Shaping a nanobody against an actinomycete acyl carrier protein

The target is an acyl carrier protein from Actinomycetes, possibly one domain of a larger chain. The binder is a nanobody, numbered sequentially rather than by an antibody scheme. All structures and outcomes here are computed, and none is measured.

Target sequence: MNKTDVVAVIIEELGARGCHLSGADLESDLIGAGMNSVNLVRVLSSLENRFDIEFDSSGFFTRPVTIARLEAEITSRVG

Starting nanobody: QVQLVESGGGLVQPGGSLRLSCAASGFTISNYAVAWFRQAPGKEREGVSWLLVSEGFATYVDSVKDRFTISRHNANNTVYLQMNMLKPEDTAIYYCAADSDLSAPLYNGDYAYWGQGTQVTVSS

Co-folded model of the target and the binder:
């Protein structure tokens, strides 16, 4: 699977929760772009299910969560 | 009146344990994000741990991971920070902070409510 496919899935999941971003917004802090923490935690759970992965949640909110960061973490965990 | 009160600080030897409490009054903590910050003399205040209380979702900075555990106790409207394997570099004033906006992440210290702080000193 490629970066563009992973990004597209992330954008879809964000849009399902009212956060409408595009490929131009890969480095935007999702909290600052309209996500609250509850919805973001739920997006993480949905992405874990869709990609059959487990995020390392223990350090997750110590720095900004962005589409680019999510894509990199997903790609590293799927193989 | 909205208030956060920390307790449980003290003097402890290296390798020891302490449990900090953050008791909330004037609001129900279960709808809040709650964080622990600390500030050592001459240093900037830094985030330590963060809890999304409704989801039970916890975050820790690398320096305390596997040693500190943040938890909630719904009946007491209280959040705890269990600190194990304490080191001299953990010496600081520890502050509890809370925000109902749920947009207050650990890396940004702009929280609506703050406690007065409790001193933790780790010294042999």
């Amino acid at each position: 699977m490629n970066k563009t496919d992973v990004v597209a899935v992330i954008i879809e999941e964000l849009g399902a929760r009212g956060c409408h971003l595009s490929g131009a917004d890969l480095e935007s802090d999702l909290i600052g772009a309209g996500m609250n923490s509850v919805n973001l935690v739920r997006v993480l759970s949905s992405l874990e299910n869709r990609f059959d992965i487990e995020f390392d949640s223990s350090g997750f909110f110590t720095r900004p969560v962005t589409i680019a960061r999510l894509e990199a973490e997903i790609t590293s965990r799927v193989g | 009146q909205v208030q956060l009160v920390e307790s449980g600080g003290g003097l402890v030897q290296p390798g020891g344990s302490l449990r900090l409490s953050c008791a909330a009054s004037g609001f129900t903590i279960s709808n809040y994000a709650v964080a622990w910050f600390r500030q050592a003399p001459g240093k900037e205040r830094e985030g330590v741990s963060w809890l999304l209380v409704s989801e039970g979702f916890a975050t820790y900075v690398d320096s305390v991971k596997d040693r500190f555990t943040i938890s909630r106790h719904n009946a007491n409207n209280t959040v705890y920070l269990q600190m194990n394997m304490l080191k001299p570099e953990d010496t600081a004033i520890y502050y509890c902070a809370a925000d109902s906006d749920l947009s207050a992440p650990l890396y940004n210290g702009d929280y609506a409510y703050w406690g007065q702080g409790t001193q933790v000193t780790v010294s042999s």

The site combines the target's helical residues I31, S37, V38, V41 and L44 with loop residues D29, N36 and D56 through V65. The nanobody meets it with its CDR2 and CDR3 loops and with framework residues Y60 and K65. Each candidate is made from, and compared with, the best design so far, called the working design. Mutations always belong to the nanobody.

The first candidate combines F57Y, L102N, A104L and Y107F. Nanobody F57 lies against target V41, L44, S57, F60 and F61, L102 meets target S37 and V38, A104 has no steady partner, and Y107 hydrogen-bonds to target D29. Is predicted binding weaker or stronger? Much weaker, most likely. No reliable complex emerges, and the cause could lie with any of these mutations.

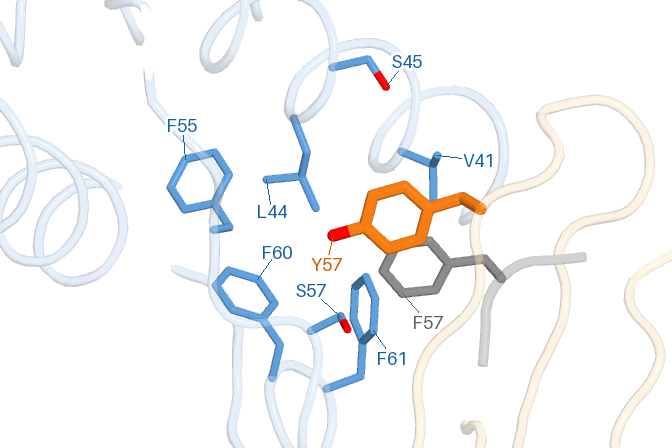
F57Y is shown near target V41, L44, F60 and F61, with the old side chain gray, the new one orange and target residues blue. These views use one predicted model apiece and draw its polar contacts as dashes; some don't hold up in repeat predictions, and the text doesn't count them.

Next come L52I, L102S, S103P and Y107S. Nanobody L52 rests on target S37, V38 and V41, L102 on V38, and Y107 on T62, R63 and P64, while S103 grazes target I31 and M35. Is predicted binding increased, decreased or unchanged? Sharply decreased, with no dependable pose. Shrinking two contact residues to serine plausibly removes too much surface, though neither change is isolated.

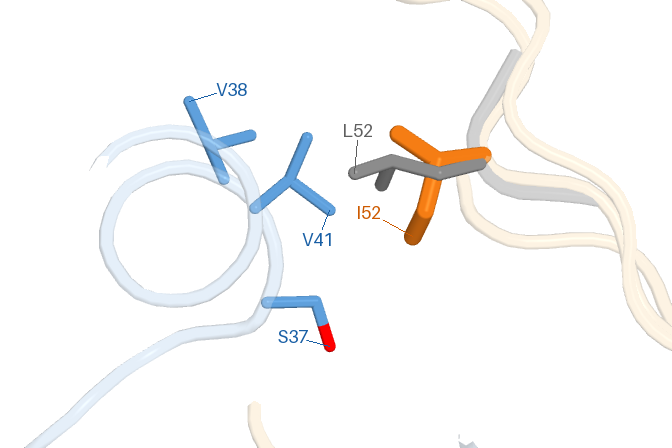
L52I is shown beside target S37, V38 and V41, overlaid on the earlier pose.

E55M replaces a CDR2 glutamate that forms a salt bridge with target R42. Would that be an upgrade for binding? No, the prediction is more of a wash, and the starting design stays. The methionine settles against target V38 and V41, so nonpolar contact may roughly repay the lost charge pair.

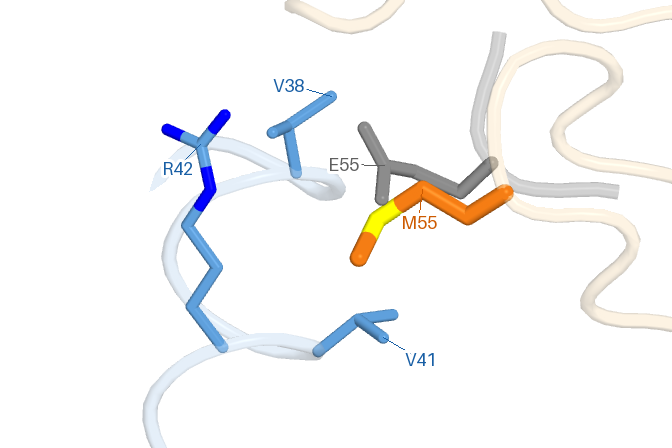
E55M is shown with target V38, V41 and R42.

L102Y and S103Y change neighbors in CDR3. L102 touches target V38 and hydrogen-bonds through its backbone to target S37, while S103 only brushes the surface. Does the nanobody attach better than before? Yes, it is predicted to, and this becomes the working design. Y102 keeps the leucine's contacts and adds target N36. Y103 covers target I31, G34 and N36 and hydrogen-bonds to the G34 backbone. The larger rings probably fill unused space, but they share the credit.

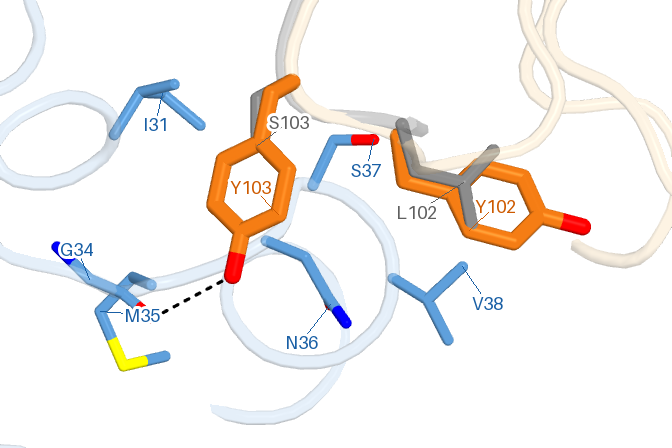
L102Y and S103Y are shown with target I31, G34, N36, S37 and V38.

Another candidate carries F57Y, Y102N, Y103N and P105G. Nanobody F57 occupies the patch around target F60, the two tyrosines flank target N36, and P105 leans on target F61. Does this sacrifice binding strength? Yes, predicted strength falls. Y57 loses target F60, N102 and G105 barely reach the target, and N103 offers just a backbone hydrogen bond to target S37. Reduced packing is a likely explanation, and glycine may also loosen the loop.

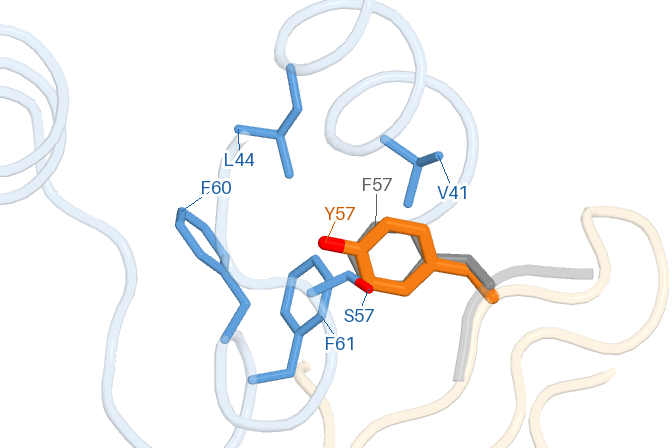
F57Y is shown with target V41, L44, S57, F60 and F61.

L106R alters a CDR3 residue whose backbone hydrogen-bonds to that of target F61. What is the expected effect on binding? It is expected to diminish greatly, and the model finds no convincing complex. Arginine could make the same backbone bond, so its length or charge may be disturbing the loop.

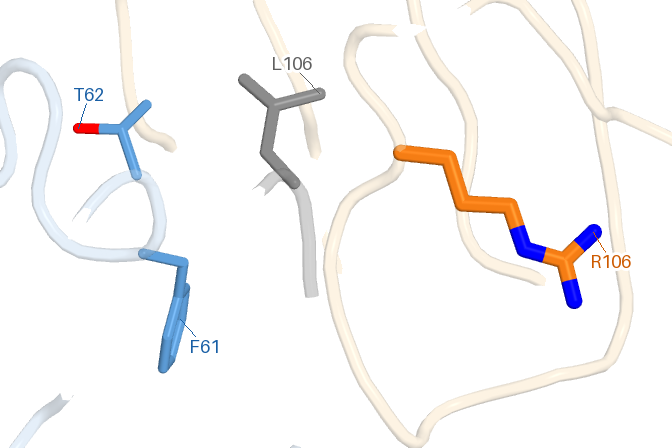
L106R is shown near target F61 and T62.

A58S comes with Y107F. Nanobody A58 skims target S57 and S58, while Y107 lies along target F61 through P64 and hydrogen-bonds to D29. Is predicted binding weaker or stronger? Far weaker, with no trustworthy pose. Phenylalanine lacks the hydroxyl that can bond to the target's aspartate, which makes it a suspect, although A58S may contribute.

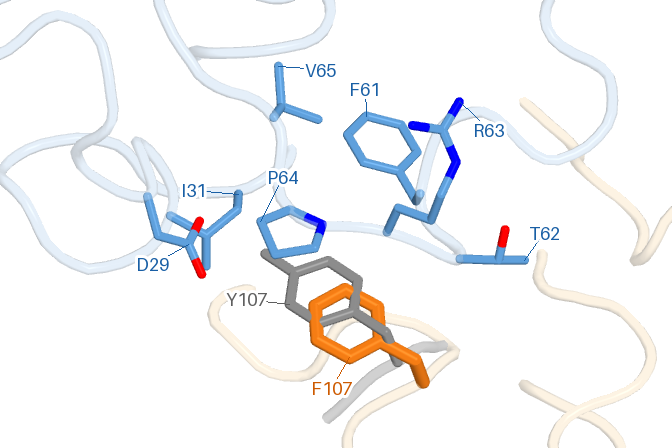
Y107F is shown with target D29, F61, T62, R63 and P64.

E55A and F57L both shrink CDR2 side chains. E55 now touches target V41 as well as R42, and F57 spans target V41, L44, F60 and F61. Is predicted binding increased, decreased or unchanged? Greatly decreased, with no settled pose. Alanine gives up the salt bridge with little in return, and leucine may cover this hydrophobic patch less fully than a ring.

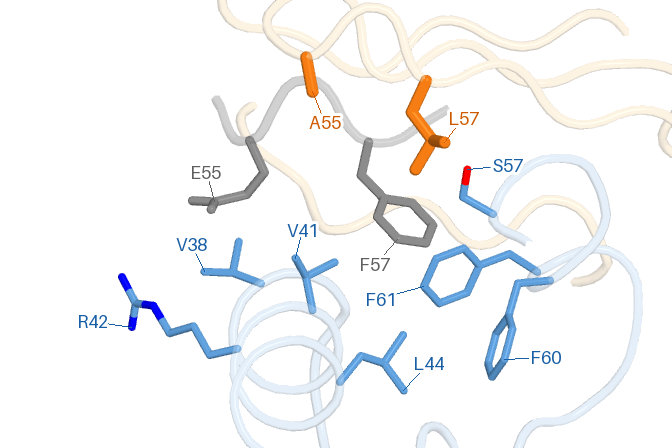
F57L and E55A are shown with target V41, R42, L44, F60 and F61.

Consider L52Y, Y103T, P105I and Y107F together. Nanobody L52 contacts target V38 and V41, Y103 bonds to target G34, P105 meets target F61, and Y107 bonds to target D29. Would this be an upgrade? No, a large predicted downgrade, without a credible complex. Crowding at position 52 and the missing hydroxyl at 107 are possible causes that cannot be separated.

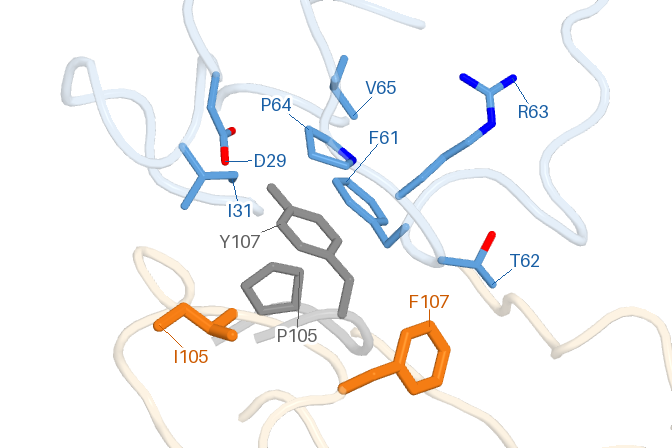
Y107F and P105I are shown near target D29, I31, F61 and P64, overlaid on the earlier pose.

L52I alone reshapes the side chain that touches target V38 and V41. Does the nanobody attach better? No, it is predicted to attach far less well, and its placement becomes uncertain. Isoleucine is as hydrophobic as leucine but branches closer to the backbone, which may fit poorly among the present neighbors.

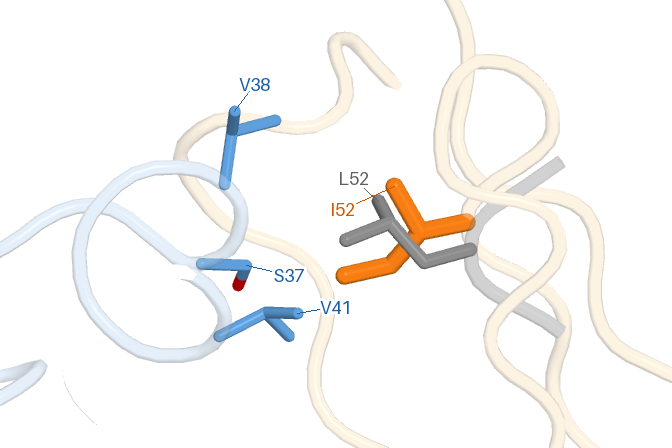
L52I is shown with target S37, V38 and V41.

E55M returns, this time alongside Y102 and Y103. The glutamate it replaces touches target V41 and pairs with target R42. Does it sacrifice binding strength? No, predicted strength improves, and M55 joins the working design. Methionine keeps the contact with target V41, so the salt bridge appears dispensable. The contacts do not explain why the same mutation was neutral earlier.

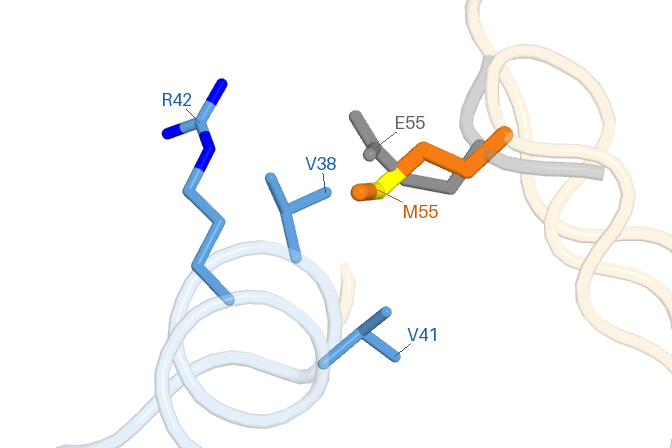
E55M is shown beside target V38, V41 and R42.

With M55 in place, L52I again replaces the leucine lying against target V38 and V41. What is the expected effect? Binding is expected to diminish sharply, and no reliable pose appears. The nearby methionine evidently does not help isoleucine fit.

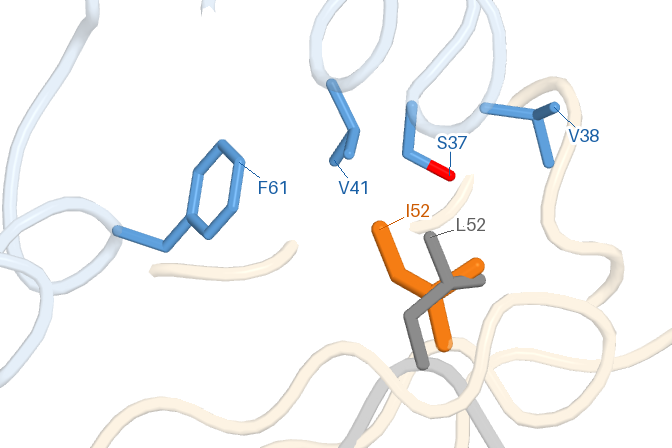
L52I is shown with target S37, V38, V41 and F61.

A further candidate combines M55E, A58S, S100R and Y107F. Nanobody M55 touches target V41, A58 lightly meets target S57 and S58, S100 has no steady contact, and Y107 bonds to target D29. Is predicted binding weaker or stronger? Much weaker, with no persuasive complex. It undoes the methionine gain and repeats the unfavorable pairing of A58S and Y107F, so little can be learned about S100R.

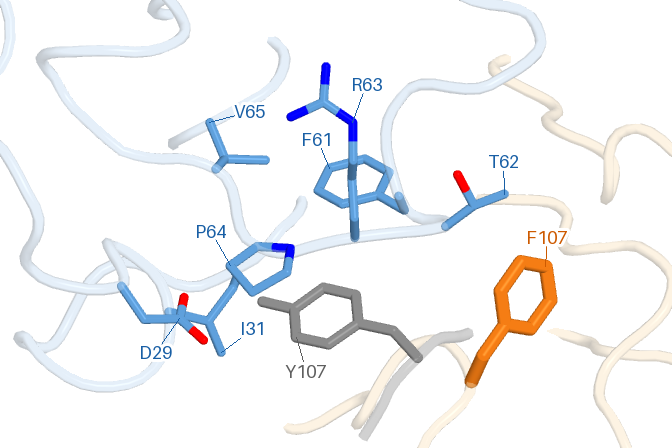
Y107F is shown near target D29 and F61 through P64, overlaid on the earlier pose.

Y107E alone replaces the tyrosine that bonds to target D29 and lies along target F61 through P64. Is predicted binding increased, decreased or unchanged? Steeply decreased, and the pose is no longer dependable. Glutamate removes the ring and would put a negative charge near the target's aspartate, so lost packing and repulsion are both plausible.

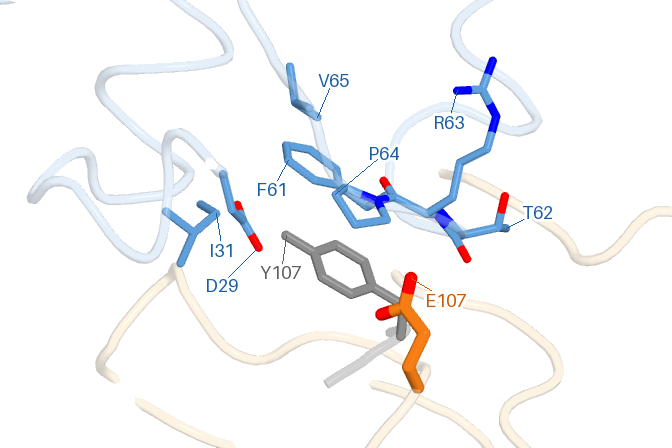
Y107E is shown near target D29, R63 and P64, overlaid on the earlier pose.

Now take L52I, M55R, Y102F and P105R. Nanobody L52 and M55 share target V41, Y102 covers target N36 and V38, and P105 touches target I31 and F61. Would this be an upgrade? No, the prediction is a severe downgrade, with no clear pose. L52I is already costly on this design, and the arginines would bring charge to nonpolar surfaces. Y102F cannot be judged separately.

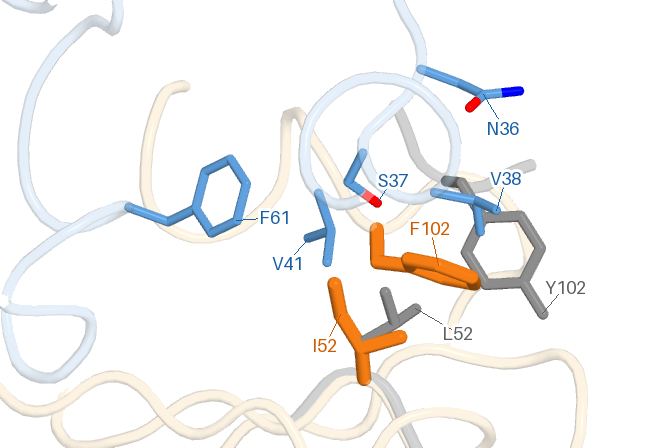
Y102F and L52I are shown near target N36, S37, V38 and V41, overlaid on the earlier pose.

W50Y, L52I, D101Q and Y103T arrive together. Nanobody W50 rests on target S37 and F61, L52 on target V38 and V41, and Y103 on target G34, M35 and N36, while D101 grazes target N36. Does the nanobody attach better? Yes, it is predicted to attach much better, and all four mutations enter the working design. Y50 keeps the tryptophan's contacts and adds a hydrogen bond to target S37. I52 meets target S37 and V38, T103 touches target I31, and Q101 stays peripheral. Since L52I alone was harmful, the smaller ring at 50 may make room for it, but no single mutation can claim the gain.

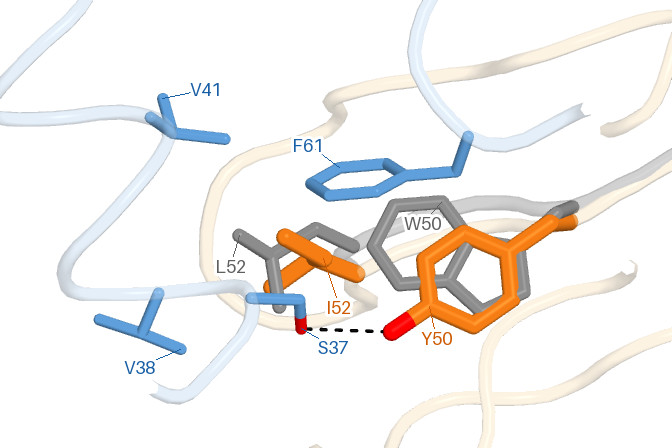
L52I and W50Y are shown with target S37, V38, V41 and F61.

Y50S removes the ring that touches target S37 and F61 and hydrogen-bonds to S37. Does this sacrifice binding strength? Yes, predicted strength drops heavily. Serine makes no steady target contact, and nanobody I52 trades target V38 for F61. A hydroxyl seems of little use here without a ring to carry it to the target and fill the space.

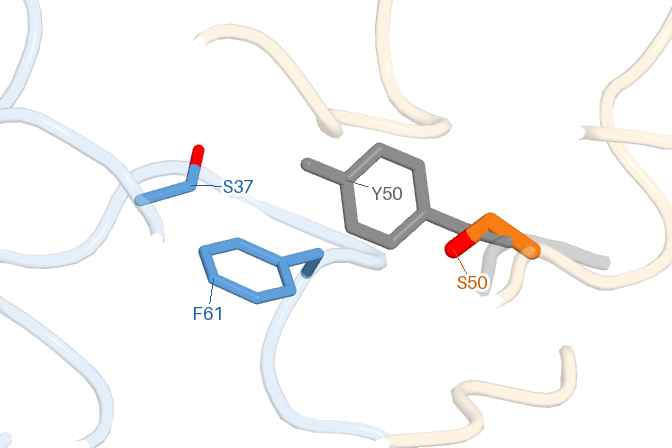
Y50S is shown with target S37 and F61.

L106I changes the leucine that touches target T62 and shares a backbone hydrogen bond with target F61. What is the expected effect? Binding is expected to diminish greatly. Isoleucine touches target F61 but loses the backbone bond and the T62 contact. Nanobody Y50 also loses packing against target S37, and I52 against V38. Branching near the backbone may shift the loop, and together with L106R this suggests a position that is particular about shape.

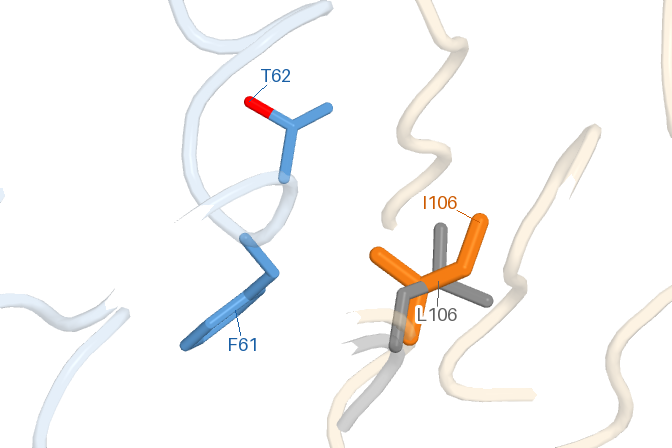
L106I is shown with target F61 and T62.

I52R is paired with F57Y. Nanobody I52 lies against target S37 and V38, and F57 against the patch around target L44 and F60. Is predicted binding weaker or stronger? Far weaker, with no reliable complex. Both mutations add polarity to largely nonpolar contacts, and arginine might also be repelled by target R42, though neither mutation is isolated.

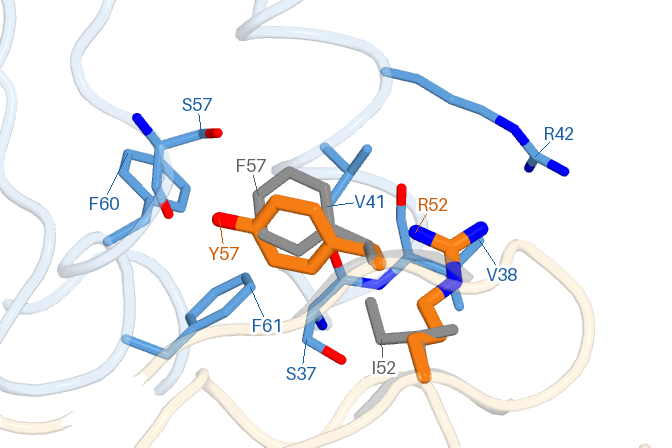
F57Y and I52R are shown near target V38, V41, R42, F60 and F61, overlaid on the earlier pose.

The best design overall therefore carries W50Y, L52I, E55M, D101Q, L102Y and S103T. Its modelled interface is confident, and it is predicted to bind far better than the starting nanobody.

Final nanobody: QVQLVESGGGLVQPGGSLRLSCAASGFTISNYAVAWFRQAPGKEREGVSYLIVSMGFATYVDSVKDRFTISRHNANNTVYLQMNMLKPEDTAIYYCAADSQYTAPLYNGDYAYWGQGTQVTVSS

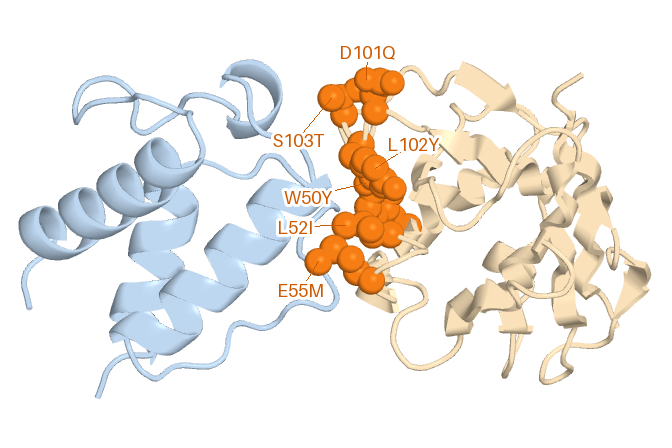
The whole final complex is shown with the target pale blue, the nanobody pale orange and side chains that differ from the start as orange spheres.

For this target, the predictions favor nonpolar cover for its V38, V41, L44, F60 and F61, with hydrogen bonds nearby. In CDR2, that means phenylalanine at 57, methionine at 55, and a tyrosine at 50 that reaches target S37. Isoleucine at 52 is favored only in the company of Y50, Q101 and T103. In CDR3, they favor tyrosine at 102 over target N36 and V38, proline at 105 against target I31 and F61, leucine at 106 with its backbone bond to target F61, and tyrosine at 107 bonded to target D29. Nanobody Y60 and K65, never varied, hold target S58 and D56.

The predictions argue against serine at 50, arginine or isoleucine at 106, and glutamate at 107. More tentatively, since these changes only come in combinations, they discourage replacing F57, removing the hydroxyl of Y107, putting small polar residues at 102, or placing arginine against the target's hydrophobic surface.